An arginine on a loop of the target, the pyrroloquinoline quinone biosynthesis peptide chaperone PqqD from Actinomycetes, meets the starting antibody through packing, hydrogen bonding and a salt bridge at once. Nearby lie hydrophobic strand residues and more arginines.

Target: MDPTPTGTKQTTAGTRPGVEVSGSDRPRLARHVRLAFSRTRQRPVLLHPETVVVLNGSGADILRLCDGRHTVAEIVAELGAHYDSVPGDEVRRFLARLVARRWVELADG

Starting antibody Fv: VH: QVQLVQSGAEVKKPGSSVKVSCKASGGTFKNVFISWVRQAPGQGLEYLGWIYPTLDVFKYNEKFKGRVTITADKSTSTAYMELSSLRSEDTAVYYCARTVKSKRVGYIIDYWGQGTMVTVSS VL: DVVMTQSPLSLPVTLGQPASISCRSSQSLLYSNGKDYLYWFQQRPGQSPRRLIYKNSPDASGVPDRFSGSGSGTDFTLKISRVEAEDVGVYYCMQDLQTTSTFGQGTKLEIK

Co-folded model of the target and the binder:
């Protein structure tokens, strides 16, 4: 495993190093999280059992592709067809924040 | 006892719209989802969409994009499904169903309405 | 969307004999918590569908012991160990792993 640029490494079972998302990871929404639309806010949202998070357009487009079958690299490529430039680092950082909150999971495969 | 009571059968002409109501009685609209499912004669079940009335958050099946509208009125504990630009293939029994959150399995449909027959004919 | 395929579509059985209904999904329904998000519903003639609770399913109870579910990932089976007259109807599998739930075509169980 390549060293991370954060300098954080852990191999202990059940303990994660700092959350990192690579281009080969296959993200999916956690089972209790739904991508939906808020009529009141006129915005896409993530619905969690206890809360709602309002998304911007690019956040919603990223999460629409988080089905456990697309790699992050494939998501970045797909978004590039609709936006002039999508920095892969920004997509990975966005997903890393959601993985840390347990709203997105990284599937094997 | 929670019951979902739907509005009565309707006969519609092609090109018109239908709005089916679904009233929850004996229970709460809080923290539940109302899903809409239809069944054409002799056919299987087809999902239309859902609403979370507490926050007025919804999701539609893309197959029905632009034709389906799902709303709710929390004060009367009533959900509505409206389907526009009706065609003969929209002839079906339309069901509402309550979905609750379960720690073990996520979201699970636990009660169905009695169904509303909508017939689209000339 | 996830495509659910049932077989057979028609299942004539003799009272007291076993019955088996297959459901295959186009994607794995196995979630990271080790559970498959696959459900079975029973629709008796002239009635609304109802949730059919069996082993390896949600925590609700009330389904006769003769019903059981098996399988994982993409291939699932509903079994009825001894068919009774009240079991006549259509059986549907449904996936609820993705936000757009989808149903199988249904299997019509009839008594010969």
């Amino acid at each position: 495993m390549d060293p991370t640029p954060t300098g954080t490494k852990q191999t202990t079972a059940g303990t994660r190093p700092g959350v990192e998302v690579s281009g080969s990871d296959r993200p999916r929404l956690a089972r209790h999280v739904r991508l939906a639309f808020s009529r009141t806010r006129q915005r896409p949202v993530l619905l969690h059992p206890e809360t709602v998070v309002v998304l911007n357009g690019s956040g919603a487009d990223i999460l629409r592709l988080c089905d456990g079958r697309h790699t992050v690299a494939e998501i970045v490529a797909e978004l590039g067809a609709h936006y002039d430039s999508v920095p892969g680092d920004e997509v990975r950082r966005f997903l890393a924040r959601l993985v840390a909150r347990r709203w997105v999971e990284l599937a094997d495969g | 006892q929670v019951q979902l009571v739907q509005s009565g059968a309707e006969v519609k002409k092609p090109g018109s719209s239908v709005k089916v109501s679904c009233k929850a009685s004996g229970g709460t609209f809080k923290n539940v989802f109302i899903s809409w499912v239809r069944q054409a004669p002799g056919q299987g079940l087809e999902y239309l969409g859902w609403i979370y009335p507490t926050l007025d958050v919804f999701k539609y099946n893309e197959k029905f994009k632009g034709r389906v509208t799902i709303t709710a009125d929390k004060s009367t504990s009533t959900a509505y499904m409206e389907l526009s630009s009706l065609r003969s293939e929209d002839t079906a029994v339309y069901y509402c169903a309550r979905t609750v959150k379960s720690k073990r399995v996520g979201y699970i449909i636990d009660y169905w309405g009695q169904g509303t027959m909508v017939t689209v004919s000339s | 969307d996830v495509v659910m395929t049932q077989s057979p579509l028609s299942l004539p059985v003799t009272l007291g004999q076993p019955a088996s209904i297959s459901c295959r999904s186009s994607q794995s329904l196995l979630y990271s918590n080790g559970k498959d998000y696959l459900y079975w519903f029973q629709q008796r003639p002239g009635q609304s569908p109802r949730r059919l609770i069996y082993k390896n399913s949600p925590d609700a109870s009330g389904v006769p012991d003769r019903f059981s579910g098996s399988g994982s990932g993409t291939d699932f089976t509903l079994k009825i160990s001894r068919v009774e007259a009240e079991d006549v109807g259509v059986y549907y599998c449904m996936q609820d792993l993705q936000t757009t739930s989808t149903f199988g075509q249904g299997t019509k169980l009839e008594i010969k």

That arginine is Arg39, with residues numbered sequentially along each chain. Antibody residues are marked heavy or light, and the rest belong to PqqD. Every structure and outcome here is computed, with no lab measurement. Each mutant is made from, and compared with, the best design so far: the baseline.

## Heavy Tyr107 and Ile109

Does heavy Y107L/I109V increase predicted binding, decrease it or leave it unchanged? It decreases it sharply.

Heavy Tyr107 rests against His32 and Arg34 and hydrogen-bonds to the His32 backbone, while heavy Ile109 has no steady contact. The mutant cannot be placed reliably. Losing the ring and hydroxyl is a plausible cause, though neither replacement is tested alone.

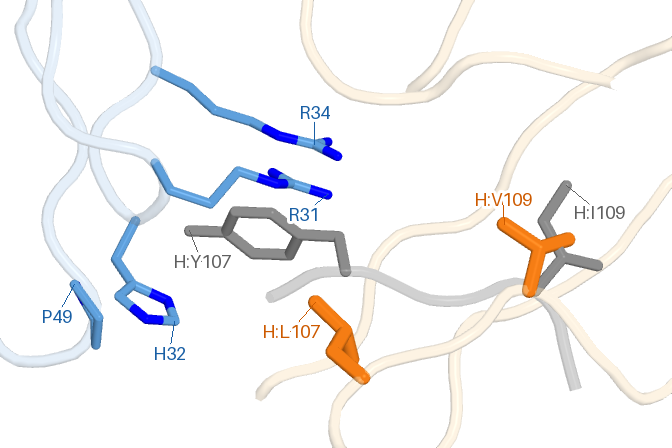
Heavy Y107L/I109V overlaid on the baseline pose near Arg31, His32 and Arg34, with old side chains gray, new ones orange and target residues blue. In every panel, a dashed line is a polar contact in that particular model; only those that persist from model to model count as bonds in the text.

## Heavy Lys103 and Val105

Will heavy K103L/V105E let the antibody engage PqqD more strongly? No, far less strongly, by prediction.

Heavy Lys103 grazes His32, and heavy Val105 makes a backbone hydrogen bond to Arg31. Glutamate might seem suited to an arginine neighbour, yet no dependable complex emerges. The old contacts do not explain why.

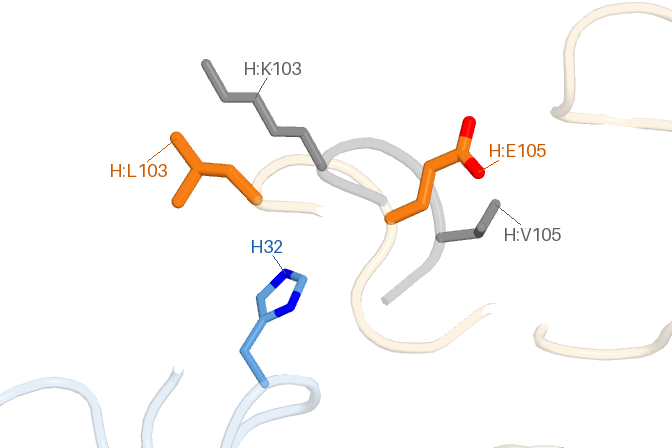
Heavy K103L/V105E overlaid on the baseline pose beside His32.

## Heavy Phe58 and light Asp96

Does heavy F58I with light D96Y bind more tightly than the baseline? No, it is predicted to bind less tightly.

Heavy Phe58 lies against Phe37 and Arg39, and light Asp96 forms a salt bridge with Arg31. The mutant's placement is uncertain, and losing either the ring or the charge could be responsible.

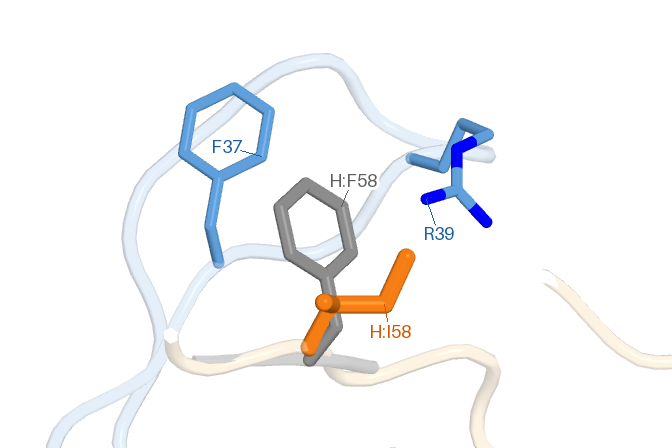
Heavy F58I overlaid on the baseline pose beside Phe37 and Arg39.

## Heavy Asp56 and Tyr107

Would heavy D56L/Y107I outcompete the baseline? No, it would be expected to lose by a wide margin.

Leucine cannot reproduce heavy Asp56's salt bridge to Arg39, nor can isoleucine supply heavy Tyr107's hydrogen bond to His32. Either loss may matter, but there is no trustworthy new pose to inspect.

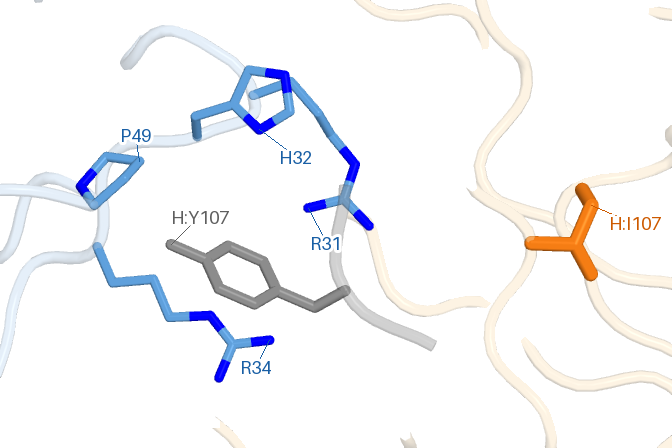
Heavy Y107I overlaid on the baseline pose near Arg31, His32 and Arg34.

## Light Thr99

Does light T99G raise predicted binding, lower it or leave it alone? It raises it, and this mutant becomes the baseline.

Threonine presses against Arg34, which glycine only brushes. Elsewhere, light Leu30 gains a backbone hydrogen bond to Arg28, and light Gln98 settles against Leu29. Light Tyr31 trades hydrogen bonds with Glu105 and the Arg31 backbone for bonding to the Leu29 backbone, while light Asp96 loses its Arg31 salt bridge. Small, flexible glycine may let the light chain seat itself better overall.

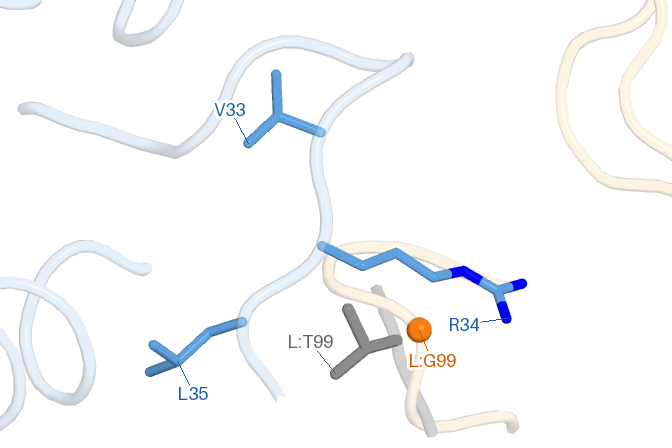
Light T99G beside Val33, Arg34 and Leu35.

## Heavy Phe58 and light Tyr31

Will heavy F58V with light Y31I strengthen the antibody's hold? No, the predicted hold is much weaker.

Light Tyr31 spans Arg28, Ala30, Arg31 and Glu105, while heavy Phe58 covers Phe37 and Arg39. Smaller, branched side chains probably cannot cover these surfaces, though the mutant's pose is too uncertain to tell.

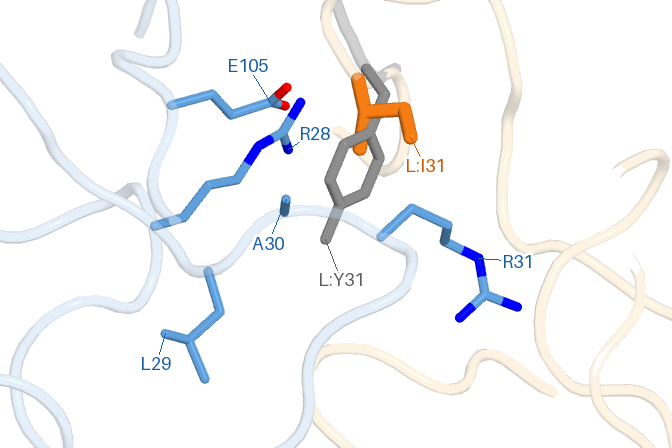
Light Y31I overlaid on the baseline pose near Arg28, Arg31 and Glu105.

## Heavy Ile51 and Lys101

Does heavy I51L/K101V bind more tightly than the baseline? Yes, as modelled, and both replacements carry forward.

Heavy position 51 only skims Arg39 with either side chain. Heavy Val101, however, nestles against Pro49, which lysine hardly reached. A compact hydrophobic group suits proline's ring, making this a reasonable but unisolated explanation. Light Tyr31 loses its hydrogen bond to Leu29.

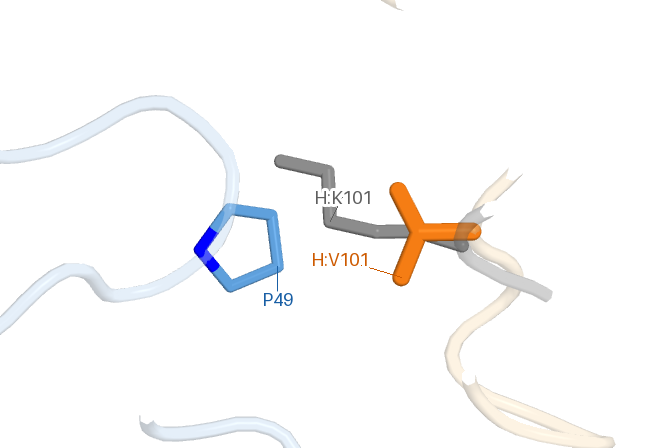
Heavy K101V beside Pro49.

## Heavy Phe58 and light Tyr39

Would heavy F58W with light Y39F beat the baseline to the target? No, it is predicted to lose heavily.

Tryptophan keeps the backbone hydrogen bond with Phe37 and the packing against Phe37 and Arg39. Light position 39 gives up only a faint touch on Arg31. These contacts leave so large a drop unexplained.

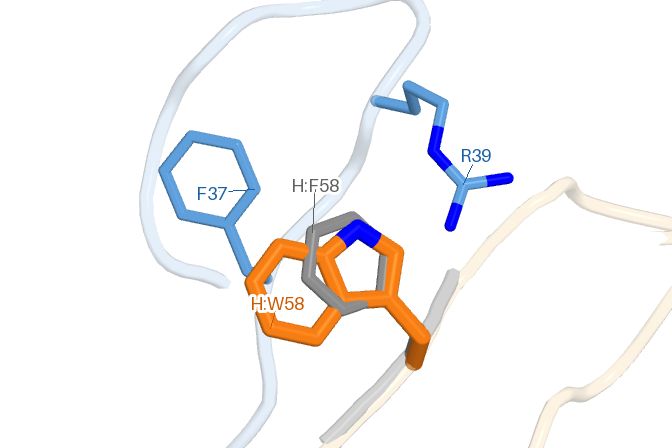
Heavy F58W beside Phe37 and Arg39.

## Heavy Trp50 and Tyr52

Is computed binding increased, decreased or unchanged by heavy W50Q/Y52V? It is greatly decreased.

Heavy Trp50 lies across Arg34, Ala36 and Leu47, and heavy Tyr52 also meets Leu47. No convincing pose remains. Removing both rings probably leaves this largely hydrophobic patch poorly covered.

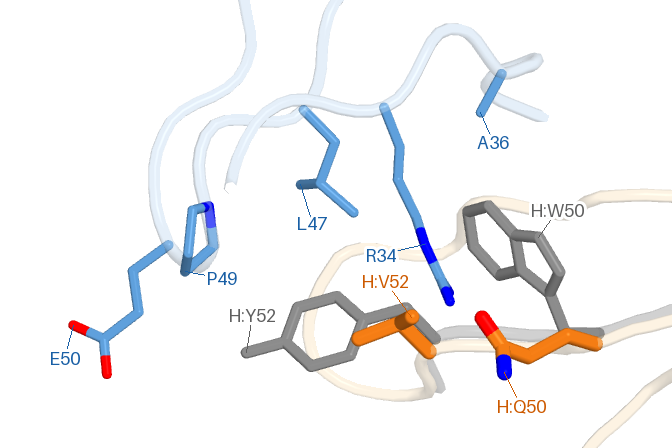
Heavy W50Q/Y52V overlaid on the baseline pose near Arg34, Ala36 and Leu47.

## Heavy Leu55

Will heavy L55G make the antibody engage more strongly? No, less strongly in the prediction.

Leucine sits against Val52. Glycine instead makes a backbone hydrogen bond to Ser38, while heavy Val57 takes up contact with Val52 and heavy Lys103 gains a backbone hydrogen bond to His32. These additions apparently fail to repay the lost hydrophobic side chain.

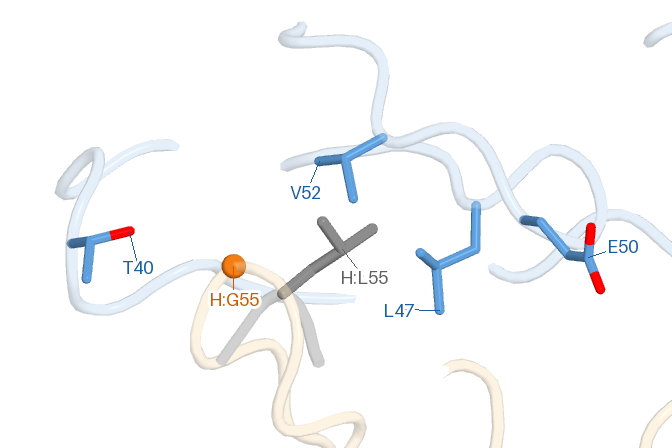
Heavy L55G near Thr40, Leu47 and Val52.

## Heavy Leu51 and light Asn33

Does heavy L51I with light N33D bind more tightly than the baseline? Yes, it is predicted to, and it takes over as the baseline.

The restored heavy Ile51 still only skims Arg39. Light position 33 has no steady contact before or after, and light Ser32 loses a backbone hydrogen bond to Glu105. The contacts do not explain the gain, although added negative charge may suit this arginine-rich site.

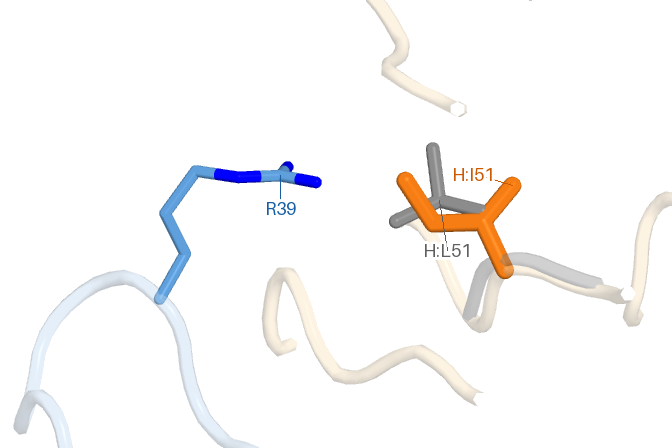
Heavy L51I beside Arg39.

## Light Tyr31

Would light Y31L outcompete the baseline? No, it would be expected to lose.

Leucine still meets Arg28 and Arg31 but gives up Ala30 and Glu105. It also lacks the hydrogen bond to the Leu29 backbone, which tyrosine makes again in this baseline. The broad ring and hydroxyl seem better matched to this partly polar surface.

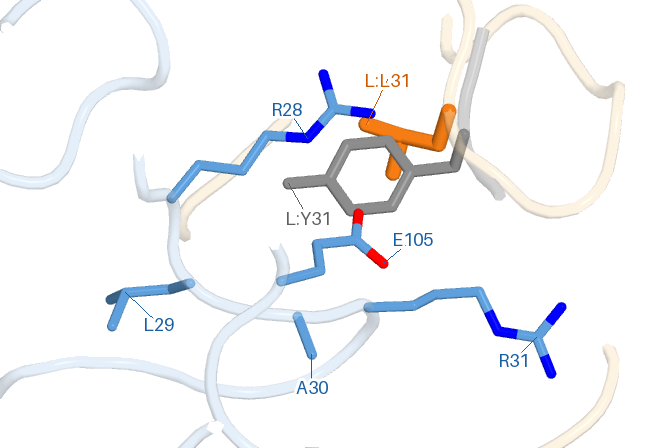
Light Y31L among Arg28, Leu29, Ala30, Arg31 and Glu105.

## Heavy Tyr52 and Lys103

Does predicted binding rise, fall or hold steady with heavy Y52R/K103P? It falls steeply.

Heavy Tyr52 rests on Leu47 and hydrogen-bonds to the Pro49 backbone, while heavy Lys103 grazes His32. The mutant has no reliable placement. Arginine may suit Leu47 poorly, or proline may distort the heavy CDR3 loop.

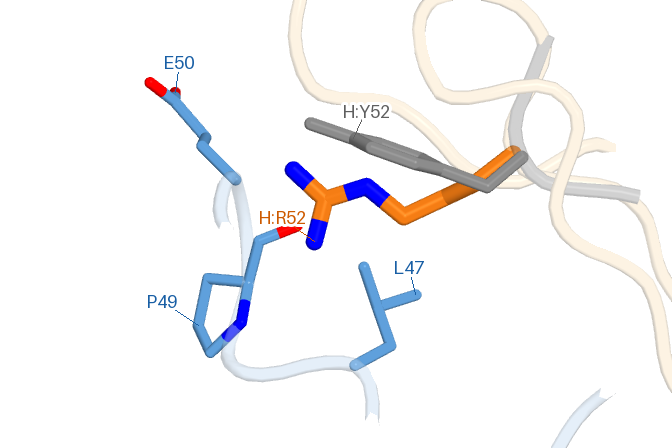
Heavy Y52R overlaid on the baseline pose near Leu47, Pro49 and Glu50.

## Light Ser32 and Gln98

Will light S32Y/Q98K let the antibody engage more strongly? No, far less strongly, as computed.

Light position 32 exchanges a hydrogen bond to Glu105 for packing against Arg28. Light position 98 leaves Leu29 and puts a positive charge near Arg69, and light Lys55 now approaches Arg31. Light Leu30 also loses its bond to Arg28, and light Tyr31 its packing against Glu105. Repulsion and lost contacts may both contribute.

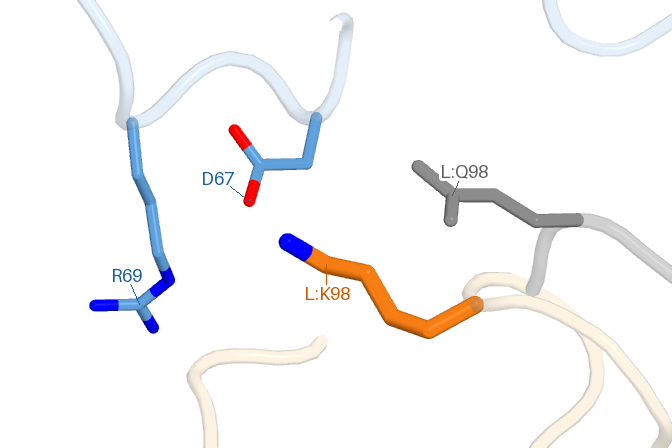
Light Q98K near Asp67 and Arg69, with the baseline antibody overlaid on the new pose.

## Heavy Tyr52 and light Asp96

Does heavy Y52F with light D96T bind more tightly than the baseline? No, it is modelled to bind much less tightly.

Phenylalanine lacks the hydroxyl for bonding to Pro49, and threonine cannot form light Asp96's salt bridge, now with Arg34. Either polar loss could matter, and the mutant's pose is unresolved.

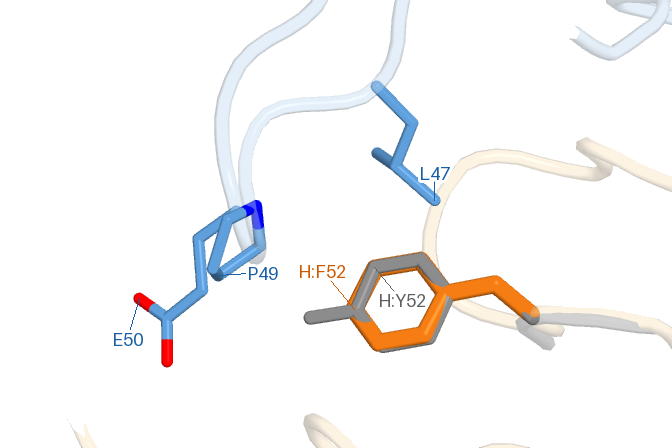
Heavy Y52F overlaid on the baseline pose near Leu47, Pro49 and Glu50.

## Heavy Phe58

Would heavy F58G win against the baseline? No, it is predicted to fall far behind.

Glycine keeps the backbone hydrogen bond with Phe37 but loses the packing against Phe37 and Arg39. Heavy Tyr60 and heavy Ile70 also lose their hydrogen bonds to Arg39, although heavy Asp56 gains one to Thr40. The ring probably helps hold Arg39 in place for its other partners.

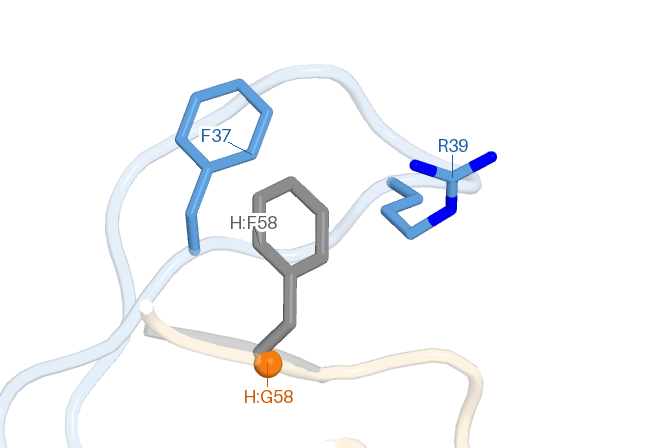
Heavy F58G beside Phe37 and Arg39.

## What PqqD wants from a binder

The best design carries heavy K101V and light N33D/T99G. It is predicted to bind far better than the start, with moderate confidence in its modelled interface.

Best design: VH: QVQLVQSGAEVKKPGSSVKVSCKASGGTFKNVFISWVRQAPGQGLEYLGWIYPTLDVFKYNEKFKGRVTITADKSTSTAYMELSSLRSEDTAVYYCARTVVSKRVGYIIDYWGQGTMVTVSS VL: DVVMTQSPLSLPVTLGQPASISCRSSQSLLYSDGKDYLYWFQQRPGQSPRRLIYKNSPDASGVPDRFSGSGSGTDFTLKISRVEAEDVGVYYCMQDLQGTSTFGQGTKLEIK

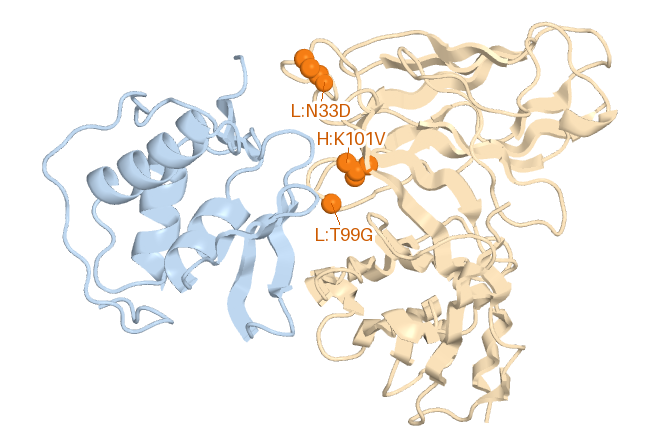
The whole final complex, with PqqD pale blue, the antibody pale orange and side chains that differ from the start as orange spheres.

The predictions favor an aromatic core. Single replacements support phenylalanine at heavy 58, against Phe37 and Arg39, and tyrosine at light 31, across the Arg28 to Arg31 stretch. Paired replacements suggest, less directly, keeping heavy Trp50 and heavy Tyr52 over Leu47, and heavy Tyr107 beside His32.

Around that core, they favor hydrophobic side chains at heavy 55 and possibly heavy 101, facing Val52 and Pro49, and glycine at light 99. Aspartates at heavy 56 and light 96 appear worth keeping as partners for the target's arginines.

They argue against shrinking the contact rings or adding positive charge near those arginines. Extra bulk or negative charge is no guarantee either, since the pairs containing heavy F58W and heavy V105E both fare far worse.